The surface we are looking at belongs to a cupin from Rhodospirillales. It is mostly loops rich in glycine and proline, with a few hydrophobic strand residues and a short helical stretch near the C-terminus. The binder covering it is a nanobody, numbered sequentially along its chain.

Here is the target: MRRFIYSSIAVFAVVQGVAAAEQHGSMLMLPNGDSVKWQPGPADLPKGSQIAVLAGDPGQPGPFVLRVKFPPNTLVAPHRHATAENLTVLTGQFYHAMGEKVDKSSGEQMKPGGFVYLPGQMPHYVWTTDTESVVQVTGTGPFGLIYVNPSDNPGKTN

And here is the starting binder: QVQLQESGGGLVQAGGSLRLSCTASGRTFSNYSMGWFRQAPGKEREFVATVSAFTGNTDYADSVKGRFTISRDNAKNTVYLQMNSLKPEDTAVYYCAAIGGFRRYTEEAYDYWGQGTQVTVSS

The two are predicted to dock like this:
Amino acid sequence: MRRFIYSSIAVFAVVQGVAAAEQHGSMLMLPNGDSVKWQPGPADLPKGSQIAVLAGDPGQPGPFVLRVKFPPNTLVAPHRHATAENLTVLTGQFYHAMGEKVDKSSGEQMKPGGFVYLPGQMPHYVWTTDTESVVQVTGTGPFGLIYVNPSDNPGKTN
Amino acid sequence: QVQLQESGGGLVQAGGSLRLSCTASGRTFSNYSMGWFRQAPGKEREFVATVSAFTGNTDYADSVKGRFTISRDNAKNTVYLQMNSLKPEDTAVYYCAAIGGFRRYTEEAYDYWGQGTQVTVSS
Repeated sequence: MRRFIYSSIAVFAVVQGVAAAEQHGSMLMLPNGDSVKWQPGPADLPKGSQIAVLAGDPGQPGPFVLRVKFPPNTLVAPHRHATAENLTVLTGQFYHAMGEKVDKSSGEQMKPGGFVYLPGQMPHYVWTTDTESVVQVTGTGPFGLIYVNPSDNPGKTN
Repeated sequence: QVQLQESGGGLVQAGGSLRLSCTASGRTFSNYSMGWFRQAPGKEREFVATVSAFTGNTDYADSVKGRFTISRDNAKNTVYLQMNSLKPEDTAVYYCAAIGGFRRYTEEAYDYWGQGTQVTVSS
């Protein structure tokens, strides 16, 4: 009859902050697009838009990777970016047109795998029809939307 | 209409602390990036701190790094600036600002501005 008391110090190295992945520059792996963590999009995008910043910080100098999910029947009014945009359609049907005035008859339909390189400062507009669409945007910041007509900015009152 | 309102300014001795608050009314700012700027008498308004709505990343002017902390509470529609180890050079009117896009350092990028709150640091 011998009792052995094992003091098991279970050092559970569960770092409470690891789930947040708040450090930019950490490795991120998405084996498929279903594991993207979506959040509400910027107020400068139409209501119901969602984003995921996968790498970098788009508003700052340096490389970034951004995904945007657009609801169906959504228009991003004519706008430009300060820096170049590499846009790839991942899912759904997506439309792109150049210019400062909406004319949907002049646009190009972009399907999954569709791509546009857009130099900075070029006015354009984009829209969806019956389905939501997911696009990936890459570039070198600072990146953001500058609406041709400021009153078209959903994030402003006029 | 969107309105930002700062509070928590006042007079404090050097080495002291203050916490500024900025509360939005008229809409929620959970998808706005937020910044703090300040303007000392006779100077241009300058960047102090920013927090991204989308990454949670923060950044600070070199003059305040390690002393100031920006944070946000989306449930309260409020952004904070915790100011520690205050110096006479921190005396200024502090402004809260919001942008409906990604965070920026320049005041020209921000669309919404508060009225400002005075911070005075006595030696």

The structures are computed, and the effect of each edit is inferred from them rather than measured.

## Variant 1: G100L

We begin in CDR3, where the binder's G100 makes backbone hydrogen bonds with target A43 and D44. The G100L variant is predicted to be a far weaker binder than the starting design, our first running best. No reliable pose emerges. Such a close backbone approach probably leaves little room for leucine.

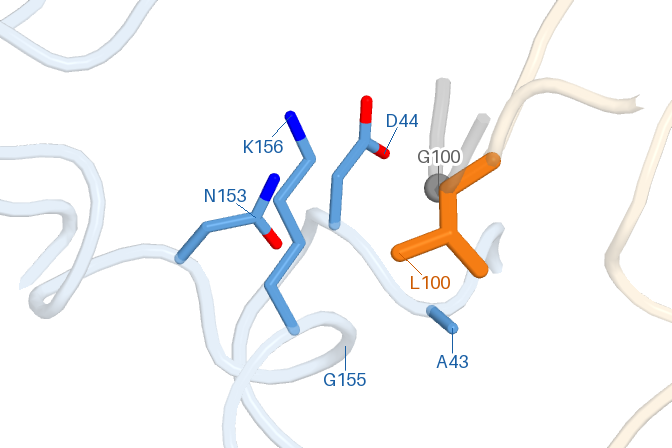
G100L near target A43 and D44, with the old side chain gray, the new one orange and target residues blue. Here and below, any dashes link polar atoms that lie close in one sampled model; the text counts only contacts that most of the models share.

## Variant 2: D111Q

The binder's D111 forms a salt bridge with target K156 but lies near the like-charged D44. Modelling places D111Q about level with the running best. Glutamine hydrogen-bonds to D44 and still rests against K156, while binder R27 gains a bond to the target's N158 backbone. The gains may simply offset the lost salt bridge, and we keep aspartate.

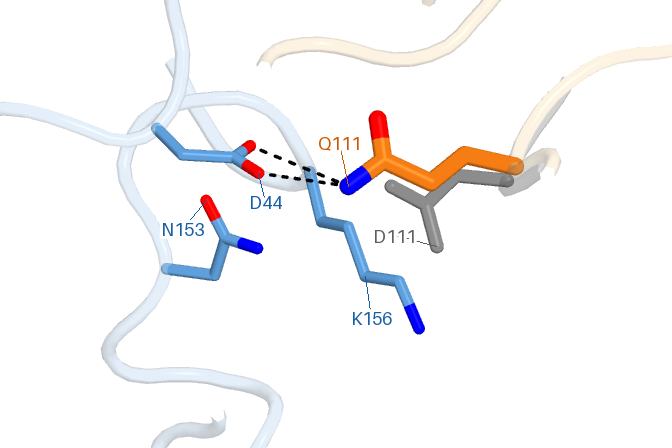
D111Q beside target D44, N153 and K156.

## Variant 3: G101L, D111G, Y112L

Binder G101 grazes target P42 and D44, D111 pairs with K156, and Y112 hydrogen-bonds to the G155 backbone. With all three replaced, the binder is expected to bind far less avidly than the running best. It finds no dependable pose. Crowding at 101 or lost polar contacts could be responsible, but we cannot separate them.

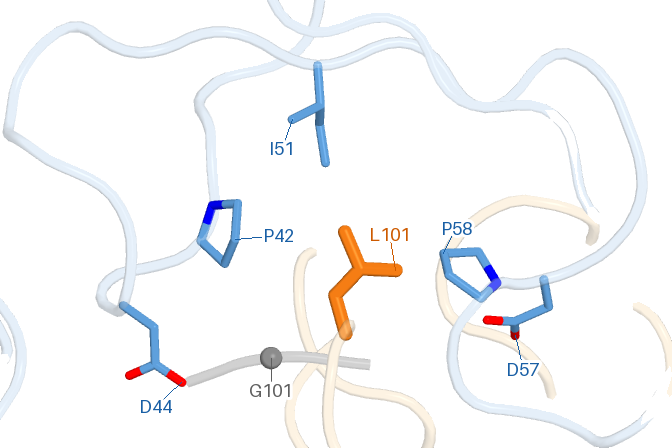
G101L near target P42, D44 and D57.

## Variant 4: Y32R, Y105L, Y112R

The binder's Y32, in CDR1, lies against target A43 and, like Y112, bonds to the G155 backbone. Its Y105 hydrogen-bonds to target Q60. For this variant, predicted affinity improves greatly, and it becomes the running best.

R32 keeps the tyrosine's contacts and adds the N158 backbone, R112 bonds to the G155 and K156 backbone, and L105 has no lasting contact. Arginine plausibly suits the exposed carbonyls around a helix end, though no single edit can take the credit.

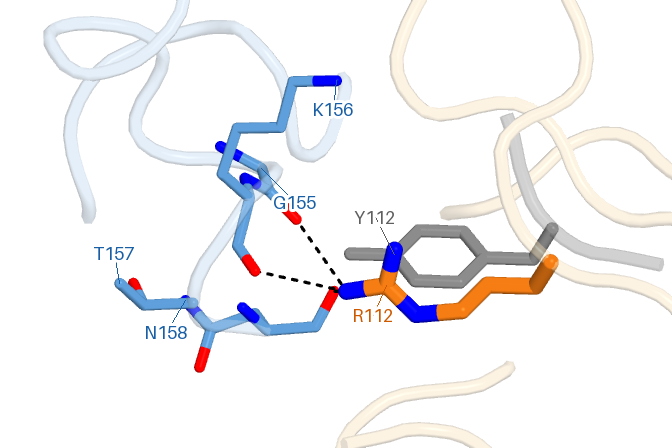
Y112R beside target G155, K156, T157 and N158.

## Variant 5: G100L

In this new background, binder G100 still pairs with the backbone of target A43 and D44. The G100L variant is again a far weaker predicted binder than the running best. Leucine keeps those bonds and touches A43 and G155, but binder R32 loses its bonds to G155 and N158, and G101 its bond to D44. The added bulk seems to displace its neighbours.

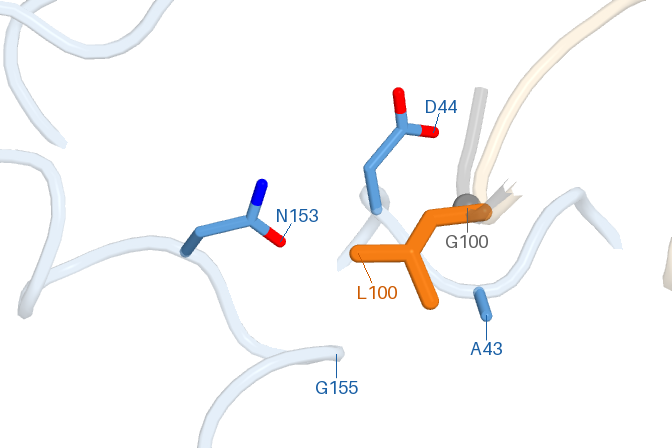
G100L among target A43, D44, N153 and G155.

## Variant 6: R32T

Binder R32 rests on target A43 and reaches the backbone of G155 and N158. The prediction puts R32T far below the running best, without a credible pose. Threonine is probably too short to span a gap that both tyrosine and arginine can cross to G155.

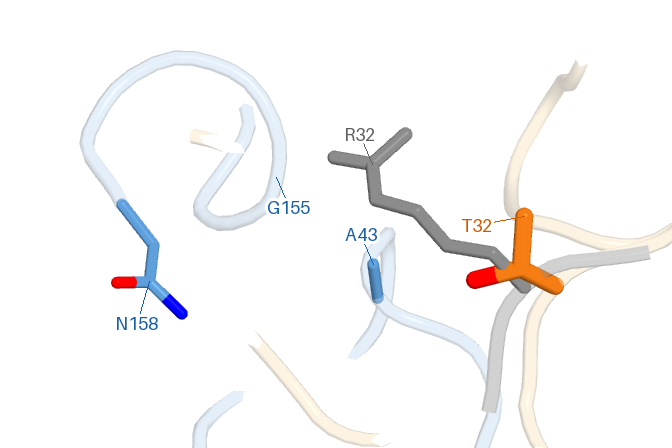
R32T near target A43, G155 and N158.

## Variant 7: F54L, F102L, D111P

Binder F54, in CDR2, covers target Q39, G41, P42 and I51. F102 sits against P42, I51, P58, L66 and F143, and D111 lies near D44. The edited binder is expected to bind far less avidly than the running best, and its placement is uncertain. Leucines may underfill the hydrophobic patch, or proline may distort CDR3.

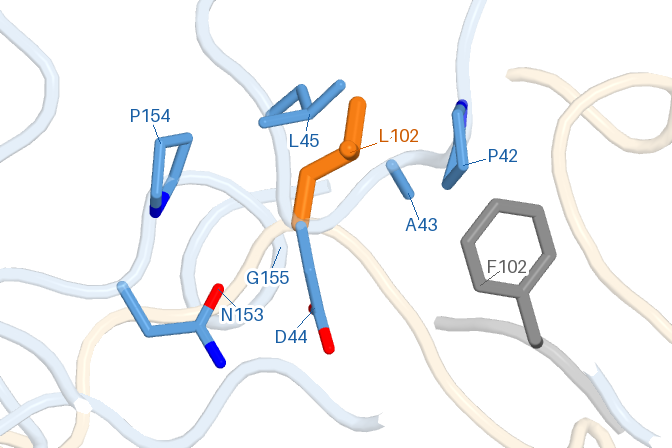
F102L, with the variant laid onto the earlier design's pose, near target P42, A43 and D44.

## Variant 8: T55D

Binder T55 touches target V53 and hydrogen-bonds to D57. For T55D, computed affinity declines sharply, and no convincing pose remains. A carboxylate is probably unwelcome between a hydrophobic valine and another acid.

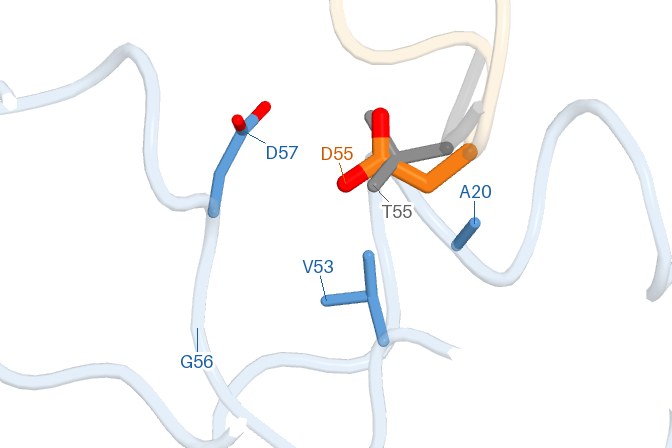
T55D, with the variant laid onto the earlier design's pose, near target V53, G56 and D57.

## Variant 9: R32Y, G100P, R112Y

Here the binder's arginines, both bonded to the backbone around target G155, return to tyrosine, and G100, paired with A43 and D44, becomes proline. This variant is predicted to be a far weaker binder than the running best. There is no trustworthy pose. Proline cannot donate a backbone hydrogen bond, but the reversions may matter too.

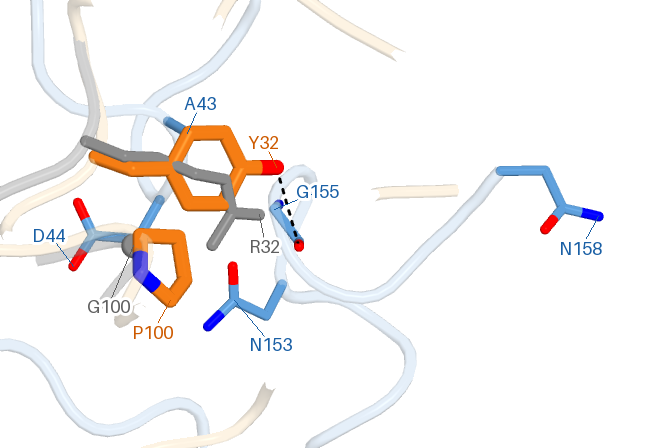
G100P and R32Y near target A43, D44, G155 and N158.

## Variant 10: D111K

Binder D111 still sits near the like-charged target D44. Modelling places D111K below the running best. Lysine finds no steady partner, and the pose shifts: CDR1 gains contacts, while binder F54 leaves target Q39 and G41. As with glutamine, removing the apparent repulsion brings no benefit, so it is probably a minor burden.

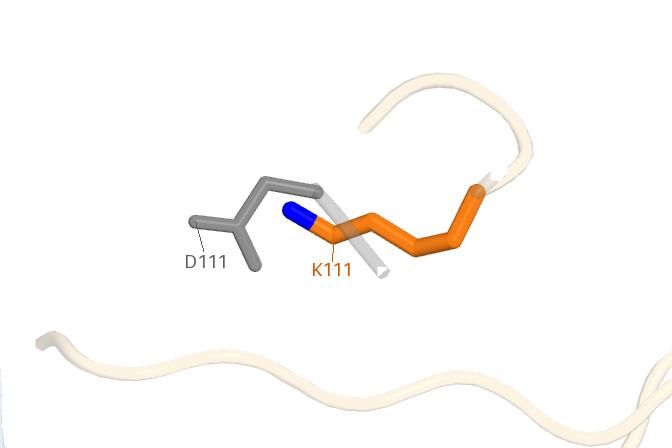
D111K, with the old binder laid onto the new pose and no target residue close enough to draw.

## Variant 11: F102M

Binder F102 occupies the hydrophobic patch of target P42, I51, P58, L66 and F143. With F102M alone, the binder is expected to bind far less avidly than the running best. The model cannot place it with confidence. Methionine is hydrophobic too, so the patch probably wants the broad, rigid ring.

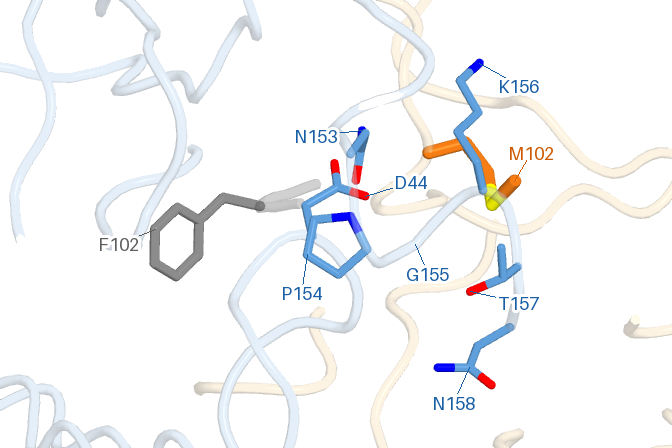
F102M, with the variant laid onto the earlier design's pose, near target D44, N153 and G155.

## Variant 12: R103K

Binder R103 forms a salt bridge with target D57 and leans on Q60. For R103K, predicted affinity holds about steady. Lysine keeps the Q60 contact but loses the bridge, suggesting that this pairing adds little. Arginine stays in the running best.

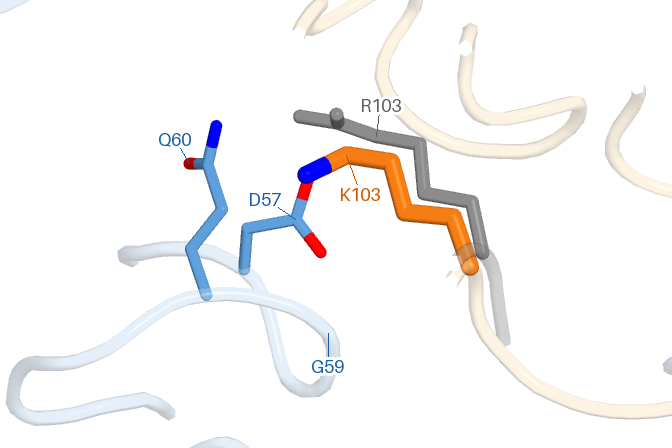
R103K beside target D57, G59 and Q60.

## Variant 13: R103N

Now the same arginine, paired with target D57 and touching Q60, becomes asparagine. The R103N variant is a stronger predicted binder than the running best, and replaces it. The pose shifts, and N103 touches target P142. Binder R104 takes over the bridge to target D57, while binder D59 meets target Q60. A shorter, neutral residue may permit a rearrangement that lysine does not.

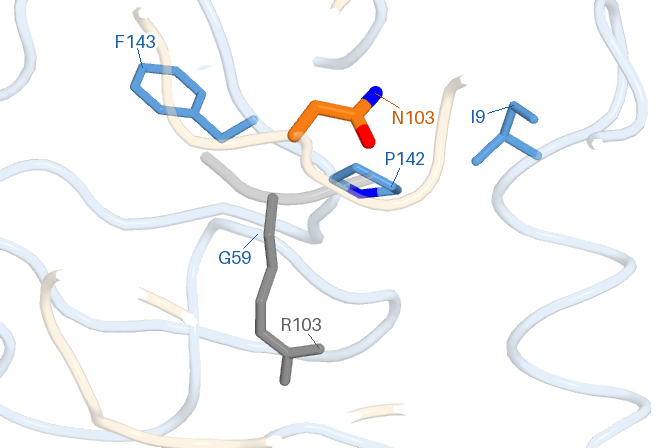
R103N, with the old binder laid onto the new pose, near target G59, P142 and F143.

## Variant 14: R112N

Binder R112 hydrogen-bonds to the backbone of target G155 and K156. The prediction puts R112N above the running best, so we carry it forward. Asparagine makes no persistent contact. The pose shifts again, bringing binder N31 against target A43 and taking N103 off P142. These contacts do not readily explain the gain, but the arginine's bonds appear dispensable.

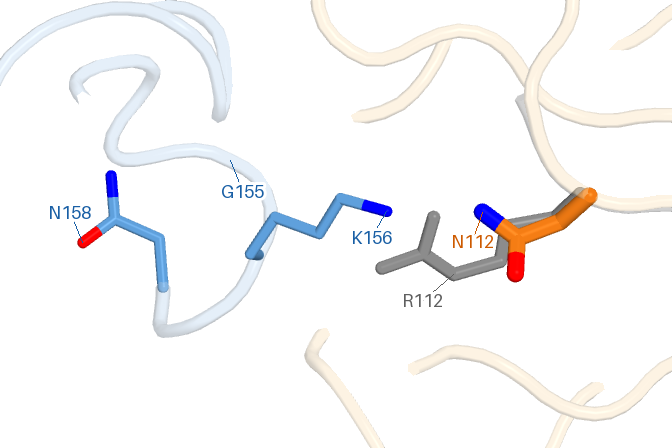
R112N near target G155, K156 and N158.

## Variant 15: G100S, G101E, L105F

Binder G100 bonds through its backbone to target A43 and D44, G101 does so to D44, and L105 only brushes G59, Q60 and P61. This variant is expected to bind far less avidly than the running best.

In a shifted pose, S100 bonds to D44, F105 touches Q60, and E101 meets P42 but approaches the acidic D57. Binder F102 loses target I51 and F143. Repulsion and a dislodged ring could both contribute, though we cannot blame one edit.

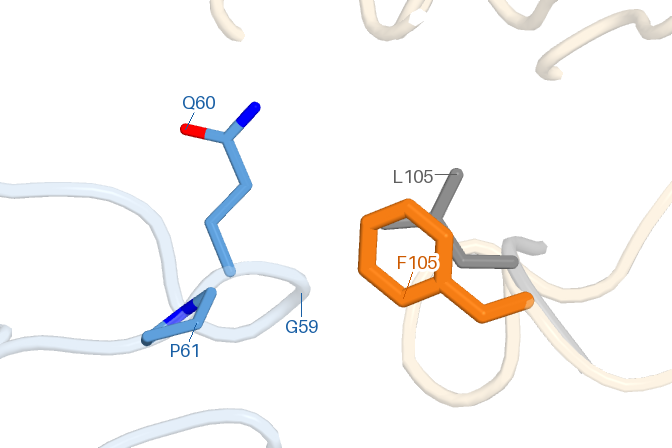
L105F beside target G59, Q60 and P61.

## Variant 16: T28V

Binder T28, in CDR1, just skims target N158. For T28V, computed affinity is essentially unchanged. Valine has no regular contact, as we might expect of a similarly sized residue at the rim. We keep threonine.

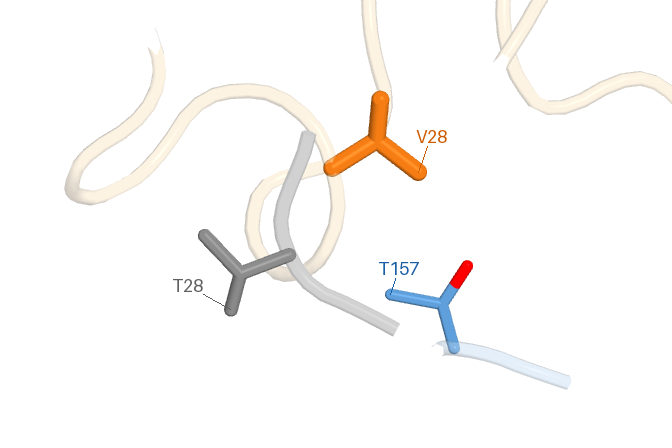
T28V near target T157.

## Variant 17: R104A

Binder R104 now holds the salt bridge to target D57. The R104A variant is predicted to be a far weaker binder than the running best. Alanine makes no steady contact, and the pose moves. Binder N57 loses its bond to target D57, and binder D59 lets go of target Q60. The arginine probably anchors this whole polar network.

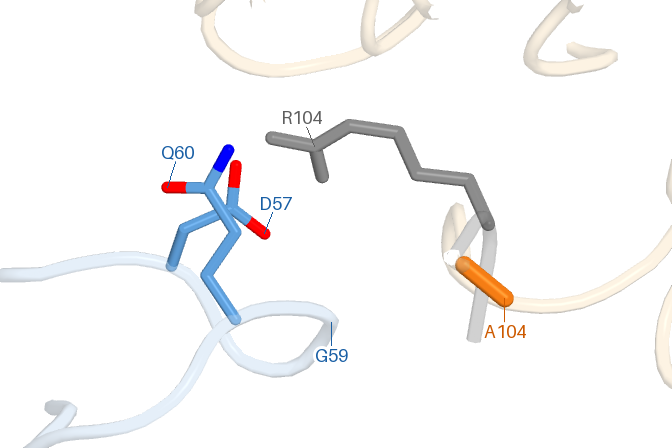
R104A near target D57, G59 and Q60.

## Variant 18: R27Y

Binder R27 lies against target T157 and N158. Modelling places R27Y roughly level with the running best. Tyrosine only glances off N158, so this edge contact seems to matter little, and arginine stays.

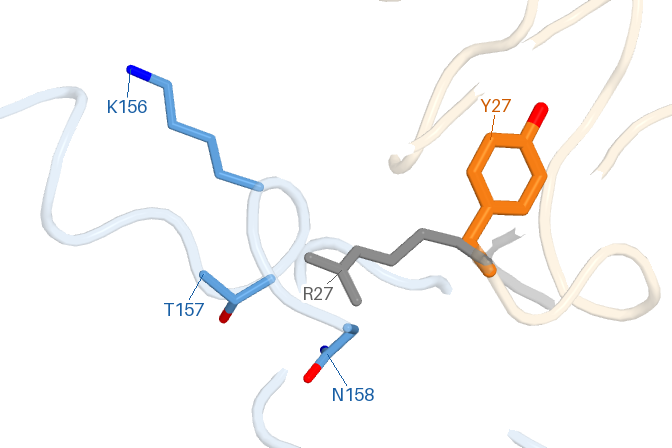
R27Y near target K156, T157 and N158.

## What this target wants

The best design overall is variant 14, carrying Y32R, R103N, Y105L and Y112N. Its modelled interface is confident, and it is predicted to bind far better than the start.

Here is its sequence: QVQLQESGGGLVQAGGSLRLSCTASGRTFSNRSMGWFRQAPGKEREFVATVSAFTGNTDYADSVKGRFTISRDNAKNTVYLQMNSLKPEDTAVYYCAAIGGFNRLTEEAYDNWGQGTQVTVSS

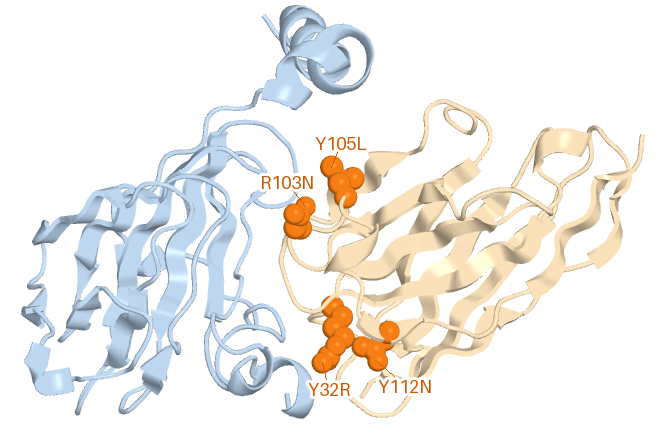
The final complex, with the target pale blue, the binder pale orange and side chains that differ from the start as orange spheres.

The predictions favor an aromatic ring at binder position 102, on the patch around target I51, L66 and F143. F54 covers neighbouring P42 and I51, though it is never edited alone. They favor glycine at 100, where the backbone meets target A43 and D44, and, less certainly, at 101.

Around that core, they favor a long hydrogen-bond donor at binder 32, reaching the backbone of target G155 and N158, and arginine at 104, paired with target D57. Short, neutral asparagine does best at 103 and 112, while 27 and 28 tolerate the edits tried.

What the predictions discourage is bulk at binder 100, a short side chain at 32 or 104, a flexible substitute for the ring at 102, an acid at 55 and lysine at 111.